# Nanobody design against a WYL domain-containing protein from Psychrobacter sanguinis

Target sequence: MILRLKINHIAAQHLTERPLSNDQTLEKLDEKNLLLTATVMNTVRLEDWLISMSHMSEVLEPVKLREMIIDRLTDGLNQYTK

Starting nanobody (VHH): EVQLVESGGGLVQAGDSLRLSCTASGRGFFPVYMAWFRQAPGKEREFVSVINRLLGTTDYADSVRGRFSISADSAKNTVYLQMNSLKPEDTAVYYCAVTNRVVLPNRRDESEYTHWGQGTQVTVSS

Co-folded model of the target and the binder:
Amino acid sequence: MILRLKINHIAAQHLTERPLSNDQTLEKLDEKNLLLTATVMNTVRLEDWLISMSHMSEVLEPVKLREMIIDRLTDGLNQYTK
Amino acid sequence: EVQLVESGGGLVQAGDSLRLSCTASGRGFFPVYMAWFRQAPGKEREFVSVINRLLGTTDYADSVRGRFSISADSAKNTVYLQMNSLKPEDTAVYYCAVTNRVVLPNRRDESEYTHWGQGTQVTVSS
Repeated sequence: MILRLKINHIAAQHLTERPLSNDQTLEKLDEKNLLLTATVMNTVRLEDWLISMSHMSEVLEPVKLREMIIDRLTDGLNQYTK
Repeated sequence: EVQLVESGGGLVQAGDSLRLSCTASGRGFFPVYMAWFRQAPGKEREFVSVINRLLGTTDYADSVRGRFSISADSAKNTVYLQMNSLKPEDTAVYYCAVTNRVVLPNRRDESEYTHWGQGTQVTVSS
């Protein structure tokens, strides 16, 4: 799948040190955010990583992955807020 | 569209210094690797230096190591090449090359770079 991920510069530095794929590229969205594009396999490891980085990133595409991340974050928040 | 503008070339004497600059422009383009290549008359284009703009890591061809220094402006899409102790064999057209790819299997290989400047002439007389 082609992942499109909105990230801040801190996350961009981490992903330059440990890339998600060999075809990973960066584009500028605004002064604070970059767009990462990468061809990746949809694995549990990727999903867990995306959740762990959710304070510095937003999944834009694929939409199905974005919806799954939203659901997991919502469930996570509900553990703290009822 | 991405455009690269090199500047700073010229005619100098052996032992002199020059500073080249290159600015990449284009809506949304974010150069990750910024590199310098050069081509002397009748020779193939060769790698000079590269910087990873996010990590600050650098690499140099053996022929320029210790004499040339590459740096990048953190606020701009601009790369510089400080060339000290210039020799006649440094005479060449110097090209700026960039890519927004994060992984380069061979960062010294010109095929890794997606956008190129038109070049700036550096001439070092003896």

The site on the target comprised helical residues H9, A12, Q13 and L15 to E17, loop residues P19, S21, N22 and Q24, and strand residues T25 to K28, L34 and L36. In the starting design, the nanobody's CDR1 lay against the strand from L26 to K28, CDR2 met the helix at T16 and E17, and CDR3 followed Q24 to L26 and reached the loop at P19 and N22.

Both chains are numbered sequentially, without an antibody numbering scheme, and every substitution was in the nanobody. All structures and effects described here came from computation, and none was measured in an experiment. Each variant was built on the running best, initially the starting design, and compared with it.

## 1. F29→E

F29, in CDR1, had no consistent contact with the target. Predicted affinity was essentially unchanged with glutamate, and the substitution was not kept.

E29 only grazed target L26 and E27. Nanobody F30 gained a backbone hydrogen bond with target L26, and N100 gained packing against the same residue, to no clear benefit. Position 29 seemed too peripheral for the added charge to matter.

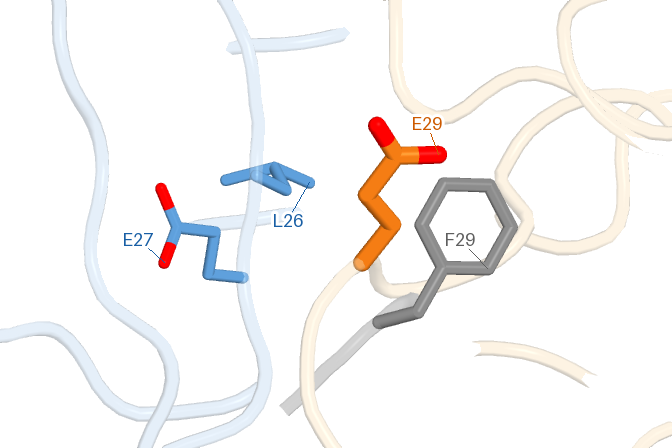
F29→E beside target L26 and E27, with the old side chain in gray, the new one in orange and target residues in blue. These views use one predicted model apiece and draw its polar contacts as dashes; the text goes by what most predictions agree on, which may be fewer bonds.

## 2. L54→K

L54, in CDR2, rested against T16 on the target helix. Lysine here was predicted to impair binding severely, so the starting design remained the running best.

The variant could not be placed reliably on the target. The surroundings, which included target A12, L26 and L34, were largely nonpolar and probably a poor home for a charged amine.

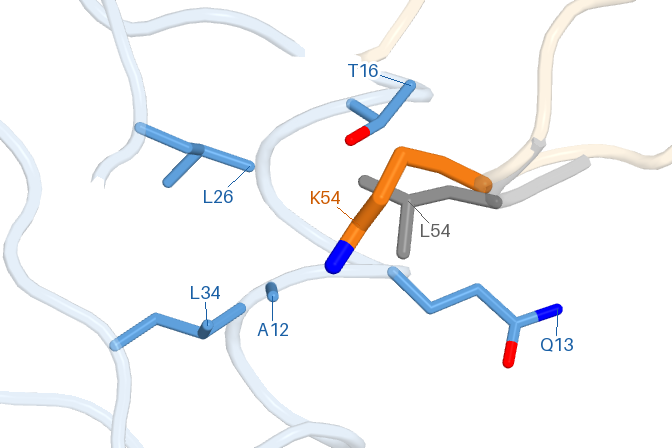
L54→K overlaid on the earlier pose, with target A12, Q13, T16, L26 and L34.

## 3. V102→L

V102, in CDR3, packed against target T16, Q24 and L26 and formed a backbone hydrogen bond with Q24. With leucine, predicted affinity increased, and this variant became the running best.

L102 kept all those contacts and added target L15 and T25, although nanobody L54 lost its packing with T16. Leucine extends one carbon further than valine, which probably let it fill more of the hydrophobic space between helix and strand.

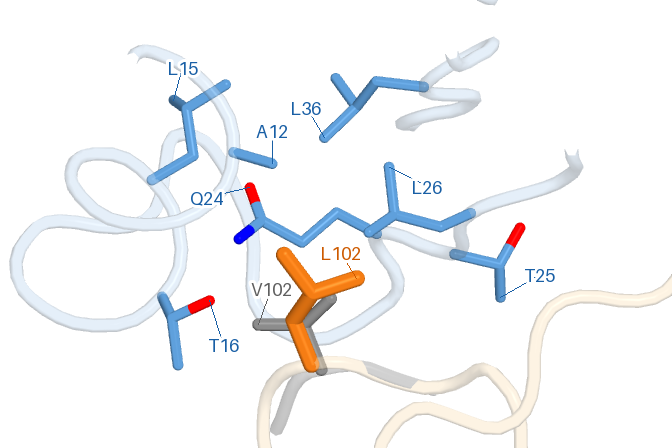
V102→L among target L15, T16, Q24, T25 and L26.

## 4. F30→D, V32→L, L102→D

In CDR1, F30 lay across target L26, E27, K28 and L34, and V32 touched L26. In CDR3, L102 sat between the target's helix and strand. The combination was expected to be a much weaker binder and was discarded.

No dependable pose emerged. Putting carboxylates in place of two well-packed hydrophobic side chains was a plausible cause, since burying charge is costly, but the three effects could not be separated.

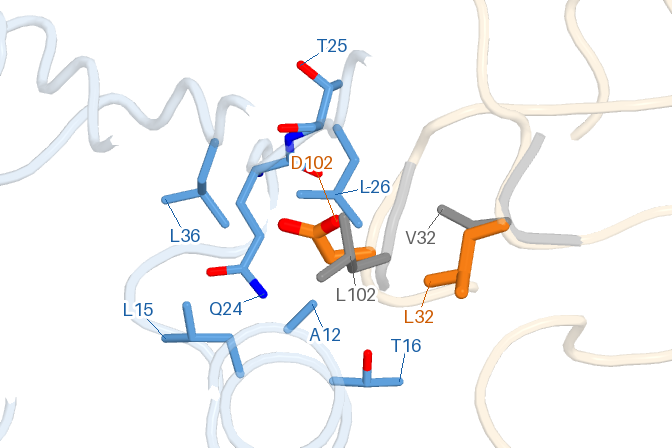
L102→D and V32→L overlaid on the earlier pose, with target L15, T16, Q24, T25 and L26.

## 5. V103→G

V103, in CDR3, contacted P19 and N22 in the target loop. Predicted affinity decreased with glycine, leaving the running best unchanged.

G103 merely brushed target Q24, and its neighbor L102 lost its packing with target L15, T16 and T25. A side chain at 103 may therefore have done double duty, covering the loop and steadying CDR3 so that the leucine stayed seated.

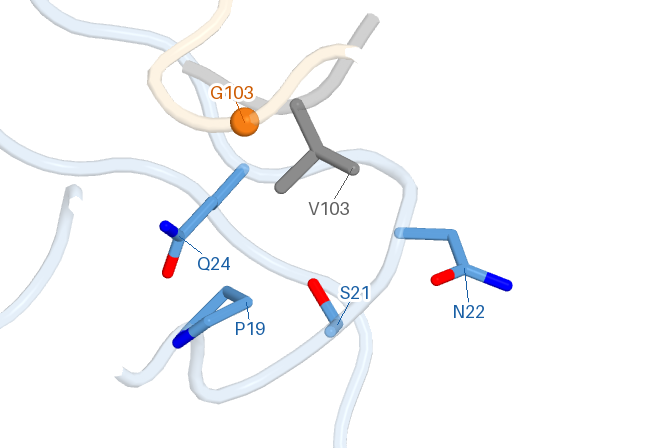
V103→G near target P19, S21, N22 and Q24.

## 6. V32→T, L55→S, L102→P

V32 touched target L26, while L55 in CDR2 covered target Q13, T16 and E17. L102 supplied both packing and a backbone hydrogen bond with target Q24. Together, the substitutions were predicted to impair binding greatly, and none was kept.

The model found no convincing complex. Proline lacks a backbone NH and could have disrupted the pairing with Q24, while serine and threonine offered less nonpolar surface. Any of these might have contributed.

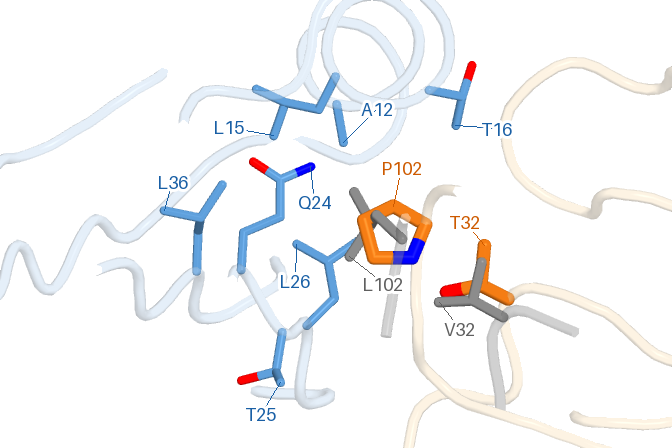
L102→P and V32→T with target L15, T16, Q24, T25 and L26.

## 7. L54→G

In the running best, L54 packed against target A12, and its backbone hydrogen-bonded to target Q13. Predicted affinity fell sharply with glycine, and the leucine stayed.

The resulting pose was too uncertain to interpret. Glycine could in principle make the same backbone bond, so lost packing or a looser CDR2 was the likelier cause. Taken with the lysine result, this suggested that the position needed nonpolar bulk.

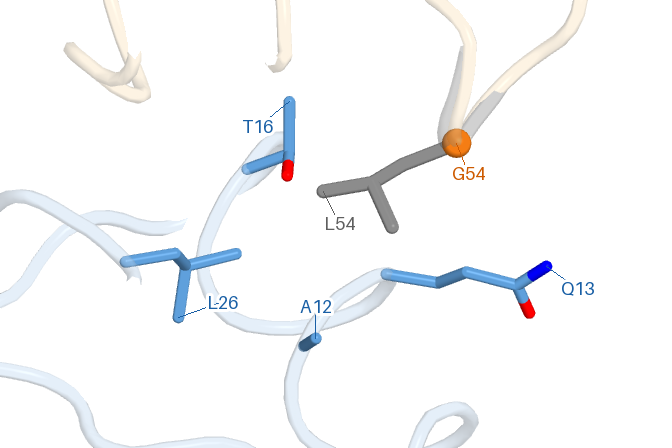
L54→G overlaid on the earlier pose, with target A12, Q13, T16 and L26.

## 8. G28→R, L102→F, V103→I

G28, in CDR1, made a backbone hydrogen bond with target K28. L102 lay against target L15, T16 and Q24 to L26, and V103 against P19 and N22. This variant was expected to be a far weaker binder and was set aside.

It had no well-defined position on the target. All three side chains grew, so crowding was possible, and the arginine also brought positive charge near target K28. No single substitution could be blamed.

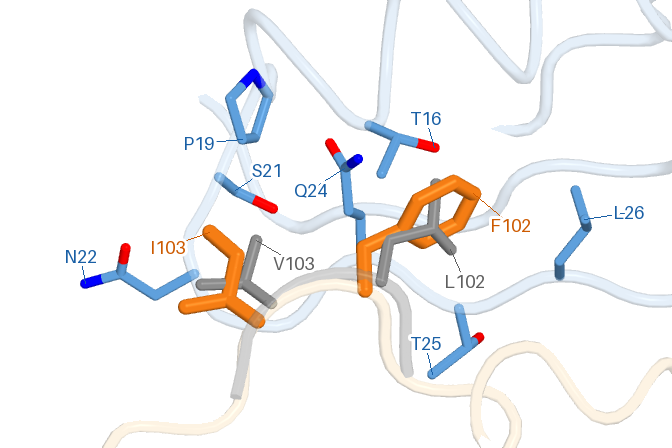
L102→F and V103→I with target T16, P19, N22, Q24, T25 and L26.

## 9. F30→R, L55→H, N100→L

F30 covered the target strands and L55 the helix. N100, in CDR3, packed against target T25 and hydrogen-bonded to the backbone of target L26 through both its own backbone and its side chain. A large decrease in predicted affinity followed, and the running best stood.

No trustworthy pose was obtained. Leucine could not reproduce the asparagine's side-chain hydrogen bond, and two hydrophobic contact residues had become polar, so several explanations remained open.

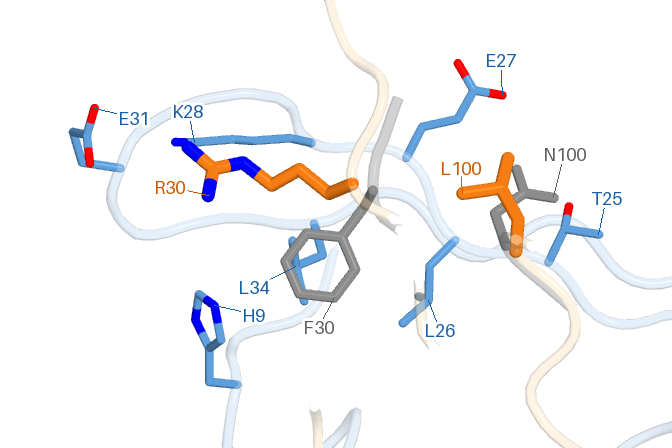
F30→R and N100→L overlaid on the earlier pose, with target H9, T25, L26, E27, K28 and L34.

## 10. G28→Y, V32→F, L55→H

G28 paired with the backbone of target K28, V32 met target L26, and L55 lay along target Q13, T16 and E17. The set was predicted to impair binding substantially and was not carried forward.

The modelled complex was unreliable. Two aromatic rings in place of small CDR1 residues may have obstructed the approach to the strand. L55→H also appeared in variant 9, but it was never tested alone, so its share was unknown.

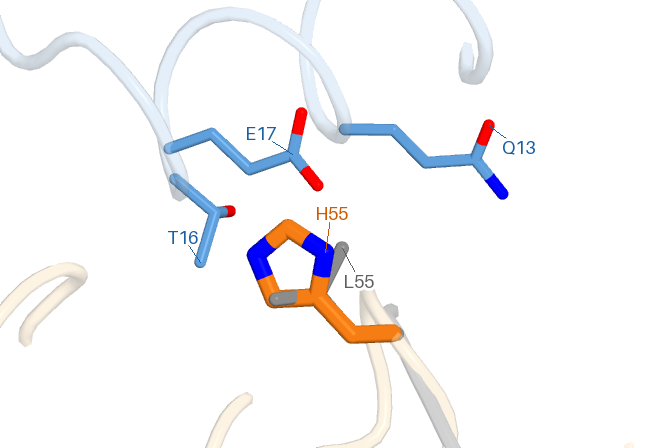
L55→H overlaid on the earlier pose, with target Q13, T16 and E17.

## 11. R101→L

R101, in CDR3, made only glancing contact with target Q24 and T25. The leucine variant was expected to be a weaker binder, so arginine was retained.

L101 did pack against target D23 and T25, and the contacts alone did not explain the decrease. One possibility was that a positive, well-solvated side chain suited the vicinity of acidic D23 better than a hydrophobic one.

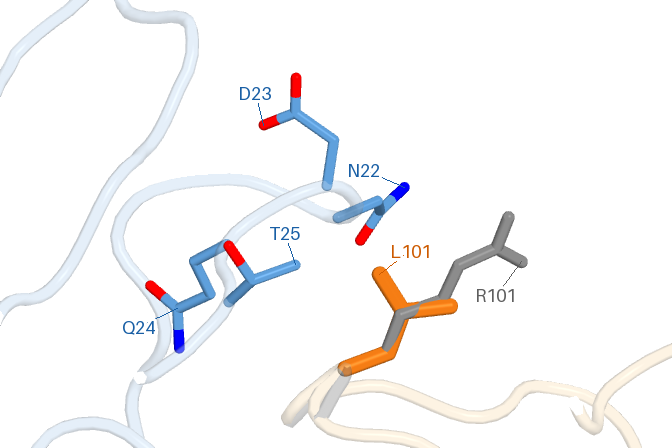
R101→L beside target N22, D23, Q24 and T25.

## 12. N100→D

N100 rested on target T25 and was hydrogen-bonded to the backbone of target L26. Aspartate caused a steep decrease in predicted affinity and was rejected.

No credible pose remained. The two side chains have nearly the same shape, which pointed to chemistry as the cause. Aspartate cannot donate a hydrogen bond to a backbone carbonyl as asparagine can, and its charge would have sat near target E27.

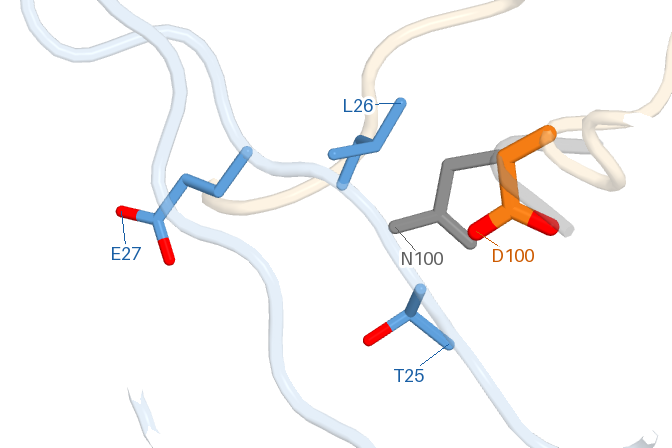
N100→D with target T25, L26 and E27.

## 13. F30→Y, V103→N, R107→V

F30 packed against target L26, E27, K28 and L34, and V103 against target P19 and N22. R107, further along CDR3, had no stable target contact. The combination was predicted to improve binding and became the running best, carrying all three substitutions alongside L102.

Y30 preserved the phenylalanine's contacts, and V107 stayed clear of the target. N103 still packed against target P19, though no longer N22, and formed hydrogen bonds with Q24 and the backbone of T16. Nanobody L102 lost its packing with T16. The new hydrogen bonds offered a plausible explanation for the gain, but no variant isolated any of the three substitutions.

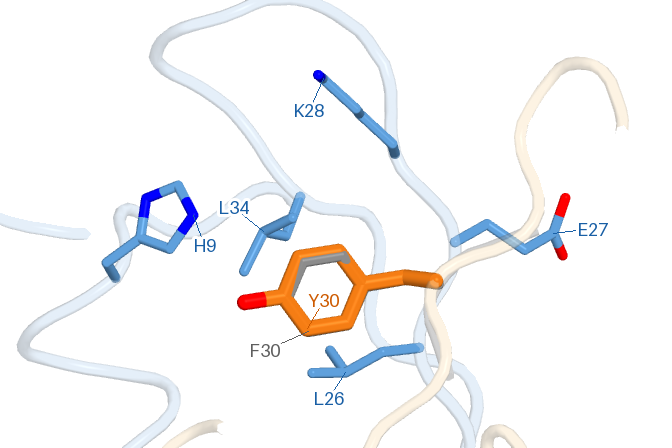
F30→Y against target H9, L26, E27, K28 and L34.

## 14. L102→V

L102 now packed against target L15, Q24, T25 and L26 and retained its backbone bond with Q24. Restoring the original valine decreased predicted affinity, so leucine stayed.

V102 kept the backbone bond and the contacts from Q24 to L26, but touched T16 in place of L15. This mirrored variant 3 in a different background and supported the idea that reaching target L15 mattered.

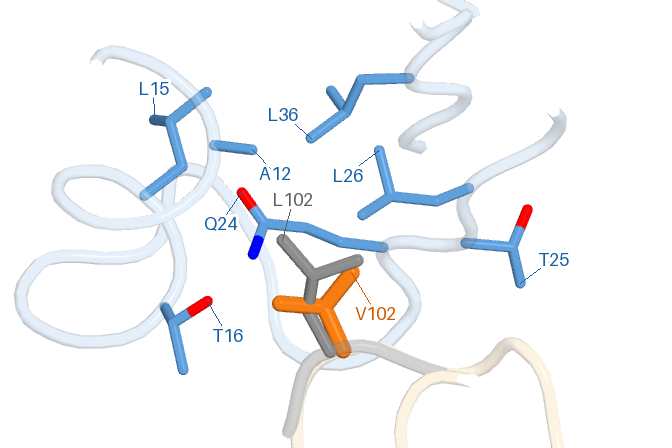
L102→V among target L15, T16, Q24, T25 and L26.

## 15. L102→I

The same leucine, spanning target L15 and Q24 to L26, was exchanged for its isomer. Isoleucine was predicted to impair binding and was not adopted.

Like valine, I102 contacted target T16 and missed L15, and nanobody L55 also lost its contact with target Q13. Isoleucine and valine both branch next to the backbone, whereas leucine branches further out. Shape therefore seemed to count for more than volume here.

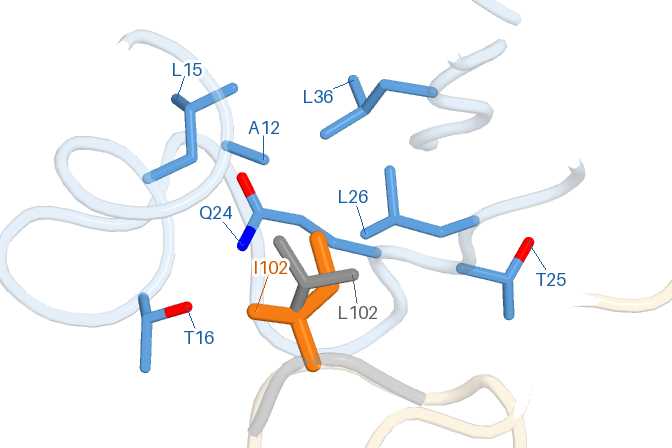
L102→I with target L15, T16, Q24, T25 and L26.

## 16. L54→Y

L54 packed against target A12 and L26, with a hydrogen bond from its backbone to target Q13. With tyrosine, the nanobody was expected to be a weaker binder, and the running best was unchanged.

Y54 kept those contacts, added packing with target Q13 and T16, and hydrogen-bonded to H9. Nanobody Y30 also gained packing and a hydrogen bond with H9, but L55 lost its hold on Q13 and E17. The larger ring may have made its contacts at its neighbor's expense. Its predicted cost was still milder than that of lysine or glycine in earlier backgrounds, consistent with a preference for nonpolar bulk of about leucine's size.

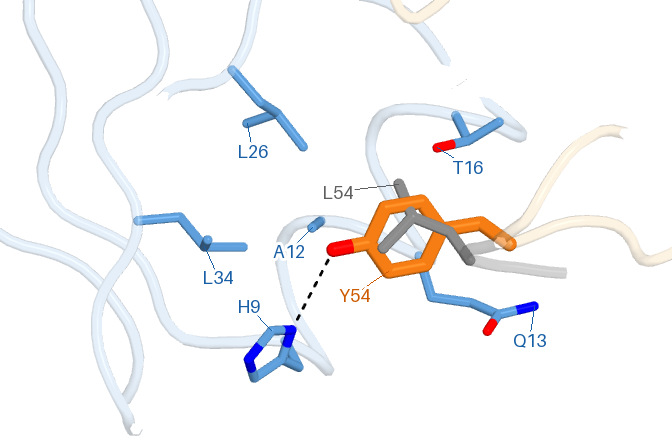
L54→Y with target H9, A12, Q13, T16 and L26.

## 17. V32→N, L102→A, N103→L

V32 touched target L26, and L102 packed against target L15 and Q24 to L26. N103 lay on target P19 and hydrogen-bonded to T16 and Q24. Predicted affinity decreased markedly, and the substitutions were dropped.

The nanobody found no settled pose. The variant removed hydrophobic surface at 32 and 102 and side-chain hydrogen bonding at 103, and the individual costs could not be distinguished.

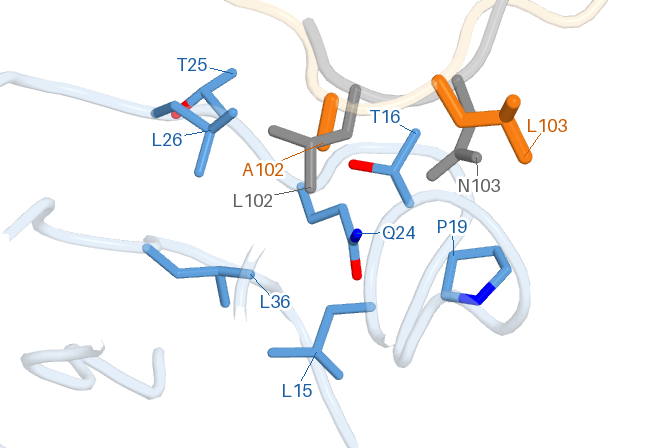
L102→A and N103→L with target L15, T16, P19, Q24, T25 and L26.

## The final design and what the target favored

The best design overall was variant 13, which differed from the start by F30→Y, V102→L, V103→N and R107→V. It was expected to be a much stronger binder than the starting nanobody, although its modelled interface was only moderately confident.

Final sequence: EVQLVESGGGLVQAGDSLRLSCTASGRGFYPVYMAWFRQAPGKEREFVSVINRLLGTTDYADSVRGRFSISADSAKNTVYLQMNSLKPEDTAVYYCAVTNRLNLPNVRDESEYTHWGQGTQVTVSS

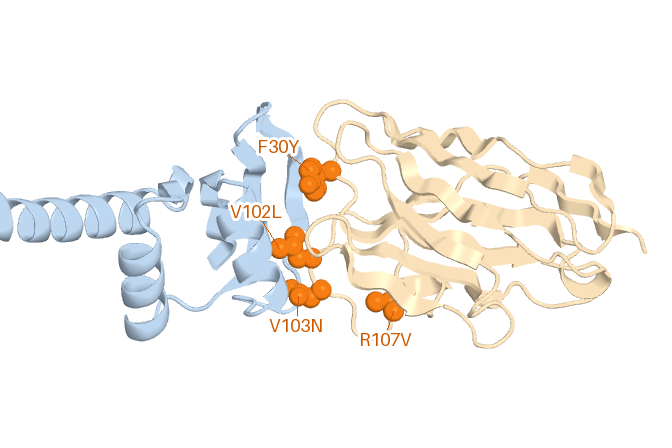
The final complex, with the target in pale blue, the nanobody in pale orange and the side chains that differ from the start as orange spheres.

The predictions favored a CDR3 that paired with the target backbone at Q24 and L26. Nanobody position 100 preferred the neutral amide of asparagine to aspartate. Position 102 preferred leucine, which reached target L15, to valine or isoleucine. Position 103 appeared to need a side chain, and asparagine linked target T16 and Q24, though its benefit was seen only in combination. Arginine was favored over leucine at 101, and in the final model it hydrogen-bonded to the backbone of target N22.

On the helix, the predictions favored leucine at nanobody position 54, with L55 covering target Q13, T16 and E17. In CDR1, the best design held an aromatic ring at 30 over the target strands, with G28 pairing to target K28 and V32 against L26. Evidence for 28, 30, 32 and 55 came only from contacts and combined substitutions, so it was less firm.

The clearest things to avoid, by these predictions, were lysine or glycine at 54, aspartate at 100, early-branching side chains at 102 and glycine at 103. Extra contacts alone were no guide, since both L101 and Y54 added packing while lowering predicted affinity.